Q: What surface of the target does this minibinder cover?

A: The target is the preprotein translocase subunit SecB from Bacteroidales. The binder lays a strand along an exposed edge of its β-sheet, while the binder's helices rest on the sheet's face. All structures and changes in binding described here come from computation, not experiment.

Q: The target sequence is: MQTIPYKIGQIKISQFAIFPDKYINGEEVQIHASFSFGHSVTLDSIRCTAAFSFLQKEELLLTSETQCFFDIAPEGIEQLRKEHEIPVDFLRYMATIVTGTVRGIIHAKTEGTVLNAIILPPINLVNMIEKGMPV

The starting binder is: QEDDDPDYKKLYKVFITANFPPGESPSNIKVYTPEQKKEYKKELKEIKRILKRAYKKAGLKLPKSYIKALEQ

Computed backbone of the complex, before any changes:
């Protein structure tokens, strides 16, 4: 079994805002999300950026952009250089961790508002991320 | 300097849209990988229009990660 040893090195919230007065109880919520990945030149860090927007009737209810930086152990750096690729399973795993982190951030930061009832749903990342990333 | 870090190469982006009916699981989930963006260009253009309008009305900038995901 091939795994890349890592730890979560840093979490940055680059944008967060809520608009509880725009919430309409009982109406459908539209979610937009973006996942993007990057790596340092030396391969000792991989970053996953997740952004989420929640809208109703084309009005913004909540915006969140969060970056998670994963510190890669020396053995992991060697593996990435040998394979010339960040494996798809690692990208999916990173996105899963970041989504869970964002779910917690949203729930904590909406406490005391009508938006606290909005819970970031589980997202099937297999269909979202289909290929590894060249390095 | 929130989006472009000169120490990081950015190689892969995925965009998602879904509806979230009240009290139900998300529906109408669509995923736009880099390979699929050409196929869904008109749909992504409409999503971009909606998002730009919503963020402008809120007095916020679009997340920079959205701009590249919706344009590529």
């Amino acid at each position: 079994m091939q795994t890349i040893p890592y730890k979560i090195g840093q979490i940055k919230i680059s944008q967060f805002a809520i608009f509880p007065d725009k919430y309409i109880n009982g109406e459908e919520v539209q979610i937009h999300a973006s996942f993007s990945f990057g790596h340092s030149v030396t391969l000792d860090s991989i970053r996953c950026t997740a952004a989420f927007s929640f809208l109703q009737k084309e009005e913004l209810l909540l915006t969140s952009e969060t970056q998670c930086f994963f510190d890669i152990a020396p053995e992991g750096i060697e593996q990435l250089r040998k394979e010339h690729e960040i494996p798809v399973d690692f990208l999916r795993y990173m996105a899963t961790i970041v989504t869970g982190t964002v779910r917690g951030i949203i729930h904590a930061k909406t406490e005391g508002t009508v938006l606290n009832a909005i819970i970031l749903p589980p997202i099937n990342l297999v269909n979202m991320i289909e290929k590894g990333m060249p390095v | 300097q929130e989006d472009d870090d000169p120490d990081y190469k950015k190689l892969y982006k995925v965009f998602i849209t879904a509806n979230f009916p009240p009290g139900e699981s998300p529906s109408n989930i669509k995923v736009y990988t880099p390979e699929q963006k050409k196929e869904y260009k008109k749909e992504l253009k409409e999503i971009k229009r909606i998002l730009k309008r919503a963020y402008k009305k809120a007095g916020l900038k679009l997340p920079k990660s959205y701009i590249k995901a919706l344009e590529q």

Each mutant is compared with the best design so far, the baseline. What does p.Pro21Tyr do?

A: It is predicted to boost binding, and becomes the baseline. Just past the binder's first strand, proline only grazes target Glu28, whereas tyrosine lies against the target's Gly26, Glu27 and Glu28. The broad ring probably helps by covering more of that loop.

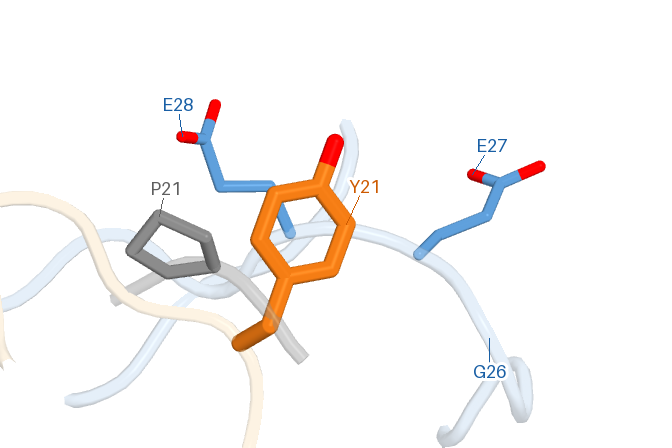
p.Pro21Tyr beside target Gly26, Glu27 and Glu28, with the old side chain gray, the new one orange and target residues blue. In every panel, a dashed line is a polar contact in that particular model; the discussion ignores those that don't recur across predictions.

Q: What about p.Ile16Leu with p.Ile50Val?

A: Predicted affinity is essentially unchanged, so the baseline stays. In the binder's strand, Leu16 keeps the backbone hydrogen bond to target Ala33 and the packing on Met128, but loses Phe35. In its first helix, Val50 meets target Glu58 as isoleucine does. These conservative swaps seem tolerated.

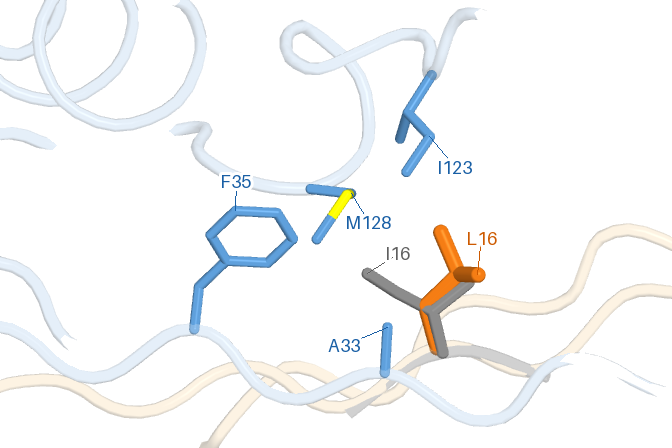
p.Ile16Leu among target Ala33, Phe35, Ile123 and Met128.

Q: And p.Phe15Leu, p.Phe20Arg and p.Lys61Glu together?

A: The modelled interaction gets much weaker, and they are dropped. Binder residue 15 leaves target His32, Ala33 and Ser34 for Met128. Arg20 gives up phenylalanine's packing on target Val29, Ile31 and Phe54, along with the backbone bond to Val29. Binder Glu61 keeps its backbone bond to target Gln15, so the disrupted strand is the likelier cause.

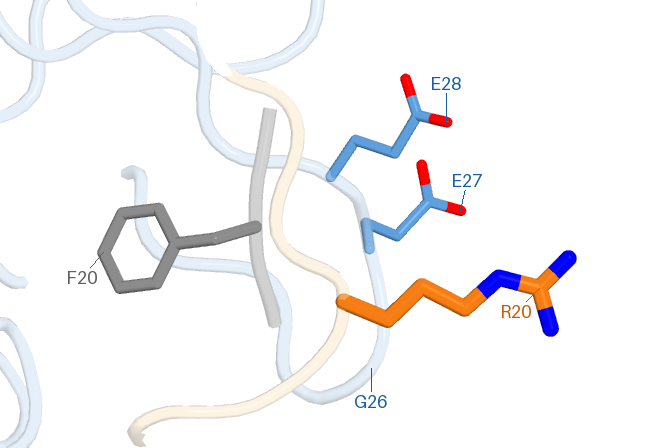
p.Phe20Arg near target Gly26, Glu27 and Glu28, with the old binder overlaid on the new pose.

Q: How does p.Asp7Leu fare?

A: Predicted binding holds about level, and the baseline stands. In the binder's N-terminal loop, aspartate makes a backbone hydrogen bond to target Val41, while leucine merely brushes His39 and Ser40. That bond appears dispensable here.

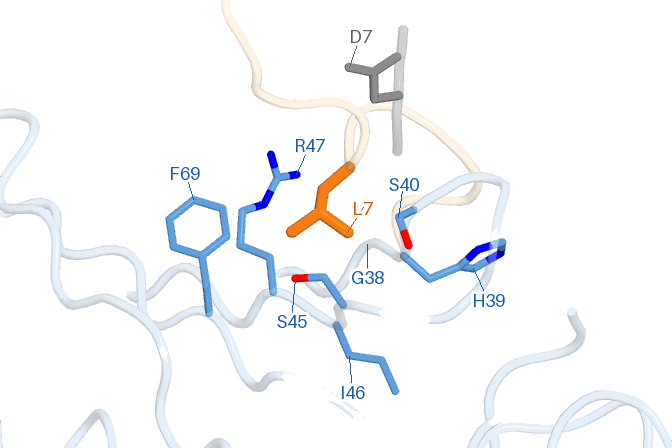
p.Asp7Leu near target His39, Ser40 and Arg47, with the old binder overlaid on the new pose.

Q: What happens with p.Pro22Gly and p.Leu60Phe?

A: This mutant is predicted to bind more weakly and is set aside. Binder Pro22 rests on target Val29, but glycine makes no lasting contact and may loosen the loop. Phe60, following the binder's first helix, adds target Ala17 to leucine's contact with Phe19. Either mutation could be responsible.

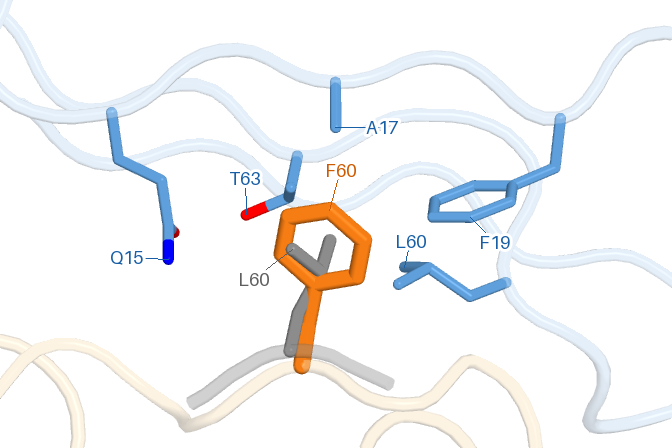
p.Leu60Phe beside target Ala17, Phe19 and Leu60.

Q: And p.Tyr21Asp with p.Ser65Asn?

A: Predicted affinity is lower, so neither is kept. Binder Asp21 loses the ring's packing and puts a negative charge near target Glu28, a plausible source of repulsion. In the binder's second helix, Asn65 trades serine's side-chain bond to target Glu65 for bonds to Ser34 and Ser36, so its own effect is unclear.

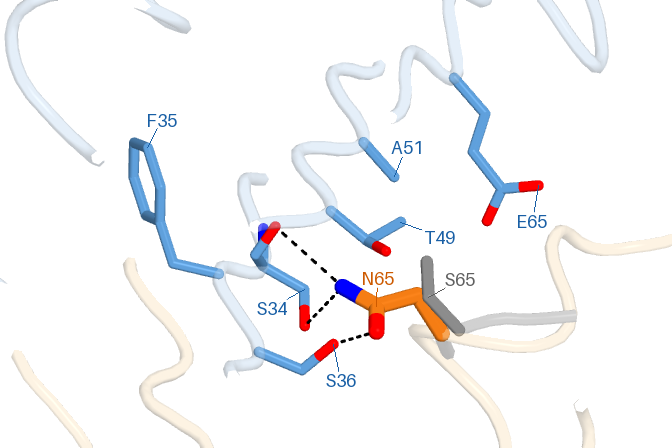
p.Ser65Asn among target Ser34, Ser36, Thr49 and Glu65.

Q: What of p.Lys9Glu, p.Leu51Glu and p.Ser65Arg?

A: Together they are predicted to diminish binding, and the baseline remains. Binder Glu9 keeps its backbone bond to target His39. Glu51, in the first helix, exchanges packing on target His32 and Leu55 for a bond to Ser53 and contact with Leu60. Binder Arg65 touches target Glu65 but loses serine's hydrogen bonds. Those losses, or partly burying a charge at 51, might explain it.

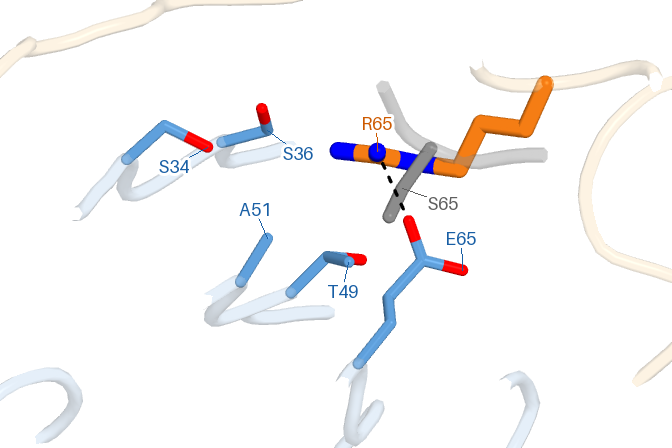
p.Ser65Arg near target Ser34, Ser36 and Glu65, with the old binder overlaid on the new pose.

Q: How about p.Pro22Ala and p.Lys61Arg?

A: The modelled interaction gets weaker, and the pair is discarded. Binder Arg61 retains the backbone bond to target Gln15, while Ala22 loses target Val29 and only skims Tyr23 and Ala117. As with glycine, removing proline's packing and rigidity is a plausible cost, though neither replacement appears alone.

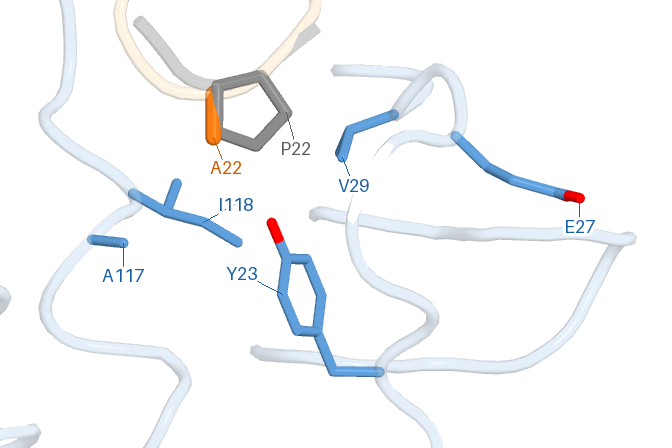
p.Pro22Ala near target Tyr23, Val29 and Ala117.

Q: What do p.Tyr8Phe, p.Leu11Phe and p.Tyr66Phe do?

A: This mutant is predicted to bind more tightly and takes over as the baseline. Binder Phe8 loses the hydroxyl's bond to target Ser45 but keeps its packing around His39, Arg47 and Phe69, adding Gly38. Binder Phe11 also settles on Gly38, giving up target Met133 and a backbone bond to Phe37. In the second helix, Phe66 sheds bonds to target His32 and Ser53 but covers more of the sheet. Packing may outweigh the lost bonds, though no single mutation can be credited.

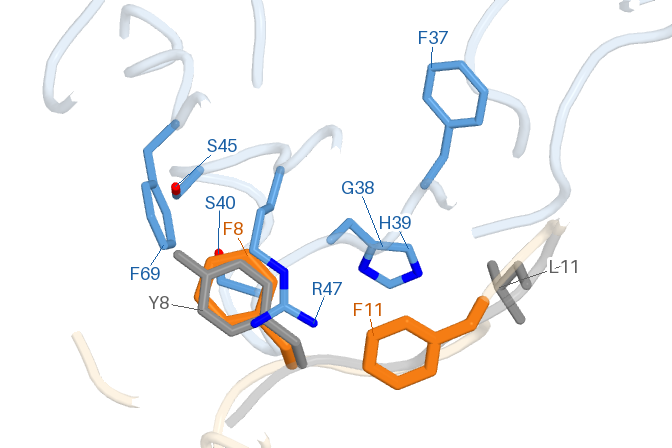
p.Tyr8Phe and p.Leu11Phe around target Gly38, His39, Arg47 and Phe69.

Q: And p.Ile16Leu, p.Phe20Arg and p.Tyr55Leu?

A: Predicted affinity is far lower, so the baseline is retained. Binder Leu16, tolerated earlier, again loses target Phe35. Arg20 keeps its backbone bond and reaches the backbone of target Ile119, but stops packing on Val29, Phe54 and Pro121. In the first helix, Leu55 keeps target Leu60 but loses both packing and hydrogen bonds at Ser53 and Thr63. A charge in a hydrophobic pocket and the missing ring at 55 are both suspects.

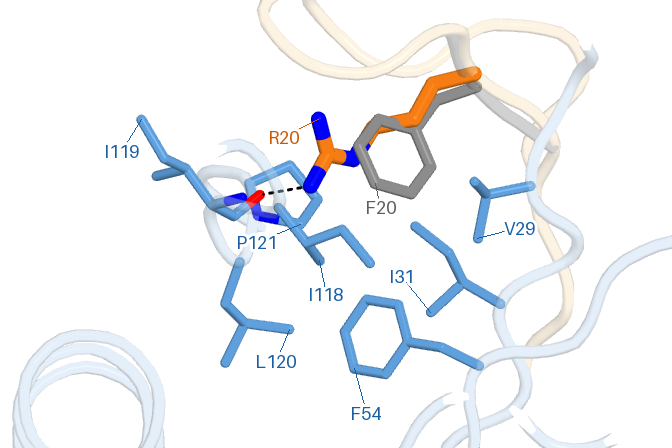
p.Phe20Arg among target Val29, Ile31, Phe54, Ile119 and Pro121.

Q: What does p.Lys9Ser change?

A: Predicted binding is much the same, and lysine stays. Serine preserves this loop's backbone bond to target His39 but loses the packing on Val41, and binder Lys10 lets go of target Val135. Those contacts seem to contribute little.

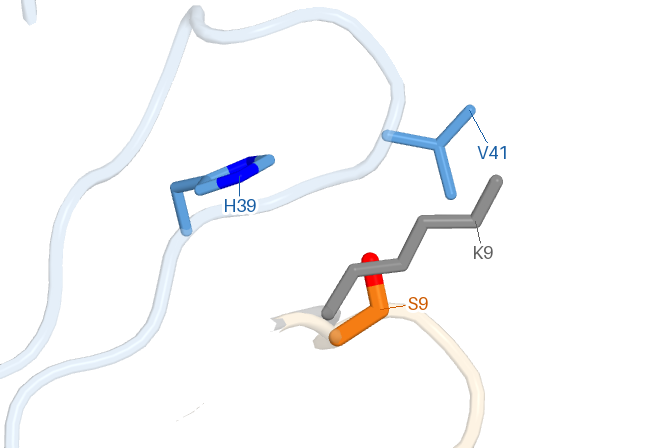
p.Lys9Ser beside target His39 and Val41.

Q: What about p.Phe20Leu with p.Tyr55Phe?

A: The modelled interaction is about as strong as before, so the baseline holds. Binder Leu20 keeps the backbone bond to target Val29 and the packing on Ile31, though it misses Phe54 and Pro121. Binder Phe55 still packs on target Ser53, Leu60 and Thr63 without hydrogen bonding. This suggests that a smaller hydrophobe can serve at 20 and that the hydroxyl at 55 is optional.

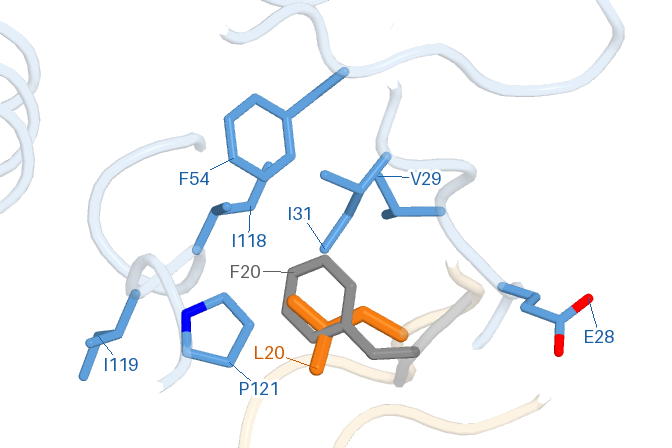
p.Phe20Leu among target Val29, Ile31, Phe54 and Pro121.

Q: And p.Glu2Lys, p.Asp3Leu and p.Val14Leu?

A: No clear change in affinity is predicted, and none is adopted. At the previously unengaged N-terminus, binder Lys2 hardly meets the target, while Leu3 touches target Gln67 and bonds through its backbone to Arg47. In the strand, Leu14 keeps its backbone bond to target Phe35 and adds packing on Met128 and Ile129. The contacts do not explain why nothing is gained.

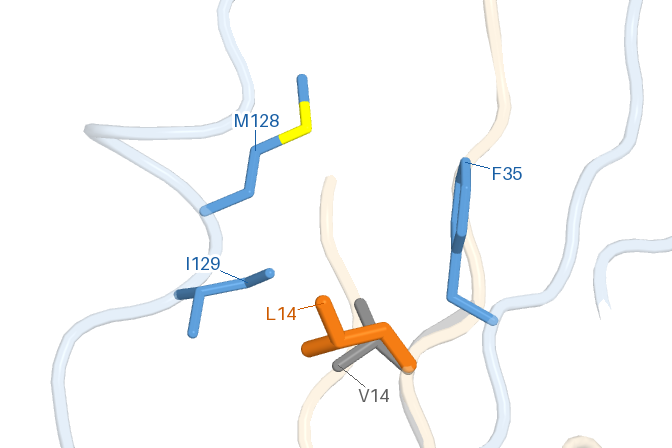
p.Val14Leu beside target Phe35, Met128 and Ile129.

Q: How do p.Asn19Tyr and p.Leu51Asn fare?

A: They leave predicted binding roughly where it is and are not carried forward. In the binder's strand, Tyr19 keeps target Glu28 and adds packing and a hydrogen bond with Gln30. Binder Asn51 replaces packing on target His32 and Leu55 with bonds to His32 and Ser53. Gains and losses may cancel.

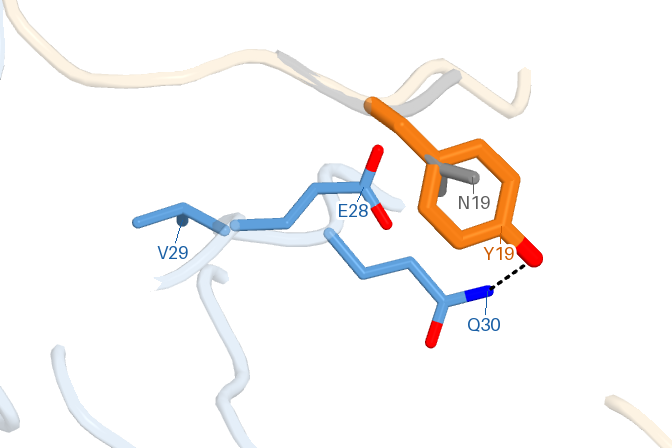
p.Asn19Tyr beside target Glu28, Val29 and Gln30.

Q: What happens with p.Asp7Lys, p.Ile16Phe and p.Lys57Asn?

A: This mutant is predicted to bind about as tightly as the baseline, which stays. Binder Lys7 keeps the backbone bond to target Val41. Phe16 adds packing on target Ala33 and Ile123, while Asn57, in the first helix, forfeits the salt bridge to target Glu59. These may offset each other, or each may matter little.

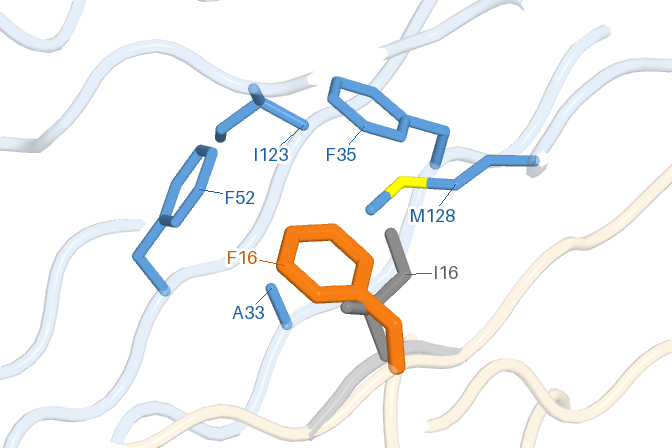
p.Ile16Phe among target Ala33, Phe35, Ile123 and Met128.

Q: And p.Lys57Arg alone?

A: Predicted affinity barely moves, so lysine remains. Arginine forms the same salt bridge with target Glu59, and either positive side chain appears to suit this acidic loop.

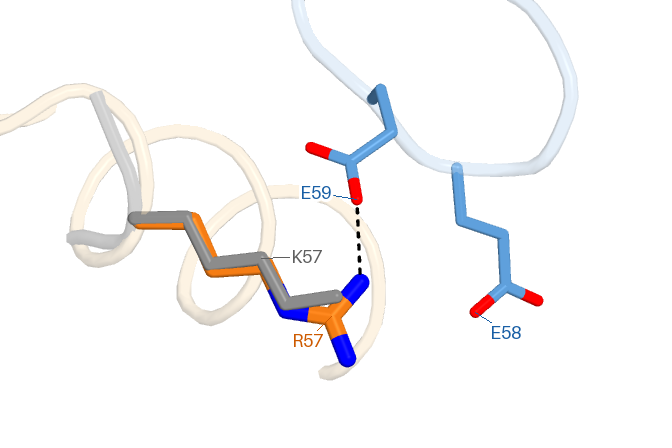
p.Lys57Arg beside target Glu58 and Glu59.

Q: What about p.Lys10Arg, p.Leu51Met and p.Lys64Ala?

A: The modelled interaction is comparable, leaving the baseline in place. In the binder's loop, Arg10 loses the bond to target Val135's backbone but packs on Val135 and His39. Binder Met51 keeps target His32 and loses Leu55. Ala64, in the second helix, removes only a glancing contact with target Glu65. These exchanges look minor.

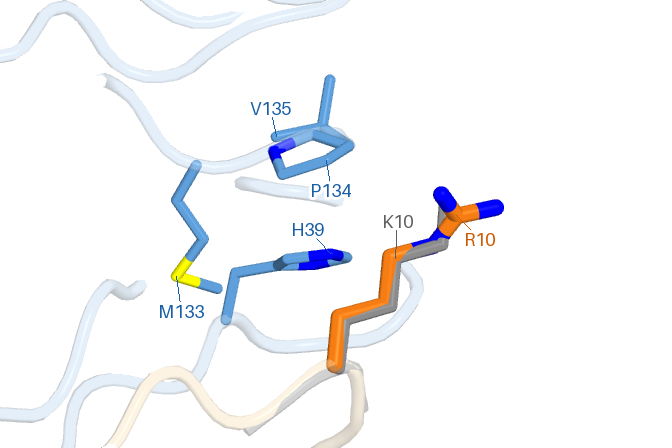
p.Lys10Arg near target His39, Met133 and Val135.

Q: What do p.Val14Ile and p.Phe66Val do?

A: The modelled interaction gets stronger, making this the baseline. Binder Ile14 keeps the backbone bond to target Phe35 and now packs on Phe35 and Ile129. Val66 abandons the ring's broad contact, only brushing target Ser34 and Ala51, while binder Ala54 and Pro63 gain target Glu59 and Gln15. Isoleucine is β-branched, which suits a strand, and may fit better than leucine; the smaller residue 66 may also let the helices settle. Their shares cannot be separated.

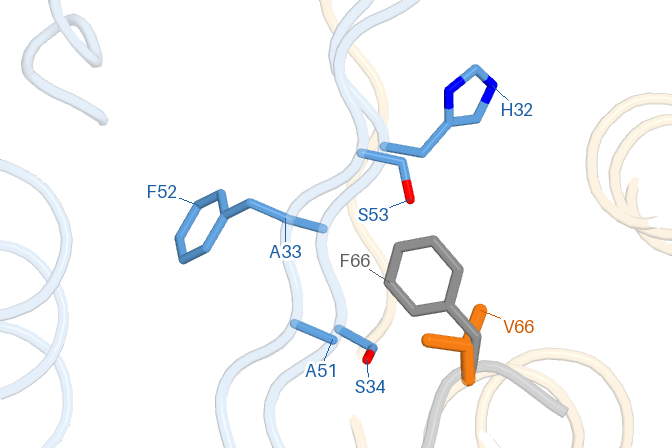
p.Phe66Val over target His32, Ser34, Ala51 and Ser53.

Q: And p.Phe8Leu, p.Phe15Ser and p.Leu51Ile?

A: The mutant is predicted to bind far more weakly and is dropped. Binder Leu8 retains only target His39 and Arg47 from the ring's broad footprint. Ser15 loses target His32 and scarcely reaches Ala33 and Ser34, and Ile51 shifts from target His32 and Leu55 to Leu60. Since binder position 51 accepts other changes, the lost aromatic rings are the likelier cause.

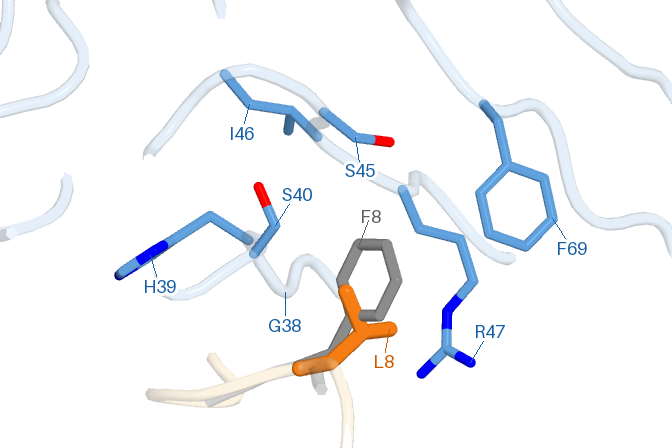
p.Phe8Leu among target His39, Ser40, Arg47 and Phe69.

Q: Which design is best overall?

A: It carries p.Tyr8Phe, p.Leu11Phe, p.Val14Ile, p.Pro21Tyr and p.Tyr66Val. Its predicted affinity is far higher than the starting binder's, and its interface is modelled with confidence.

Its sequence is: QEDDDPDFKKFYKIFITANFYPGESPSNIKVYTPEQKKEYKKELKEIKRILKRAYKKAGLKLPKSVIKALEQ

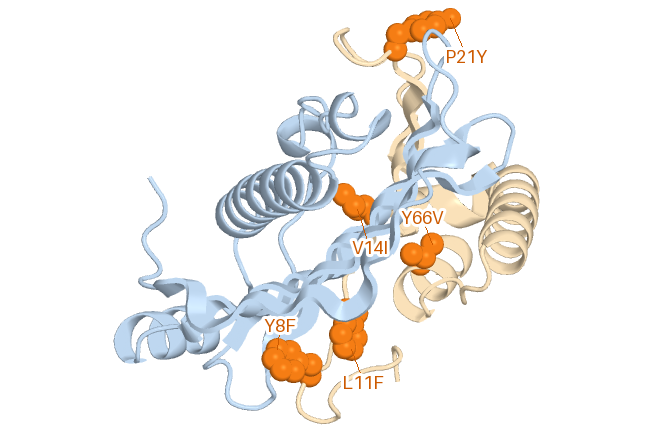
The final complex, with the target pale blue, the binder pale orange and side chains that differ from the start as orange spheres.

Q: What does this target want from a binder?

A: The predictions favor a strand whose backbone, at binder positions 12, 14, 16, 18 and 20, pairs with the target's edge from Phe37 back to Val29. Hydrophobic side chains suit it: isoleucine at 14 against target Phe35 and Ile129, isoleucine, leucine or phenylalanine at 16 against Met128, and phenylalanine or leucine at 20 against Ile31.

They also favor aromatic rings at binder position 8 near target Arg47 and Phe69, at 11 on Gly38, at 15 over His32 to Ser34, at 21 on the Gly26 to Glu28 loop, and at 55 over Ser53 and Thr63. Binder Pro22 and Ser65 seem worth keeping, while 66 needs no ring.

Mutants with lower predicted affinity argue against arginine at binder position 20, acidic residues at 21 or 51, replacing Pro22, enlarging Ser65, and shrinking the rings at 8, 15 or 55. Among these preferences, only tyrosine at 21 is isolated as a gain; the rest are inferred from combined mutations.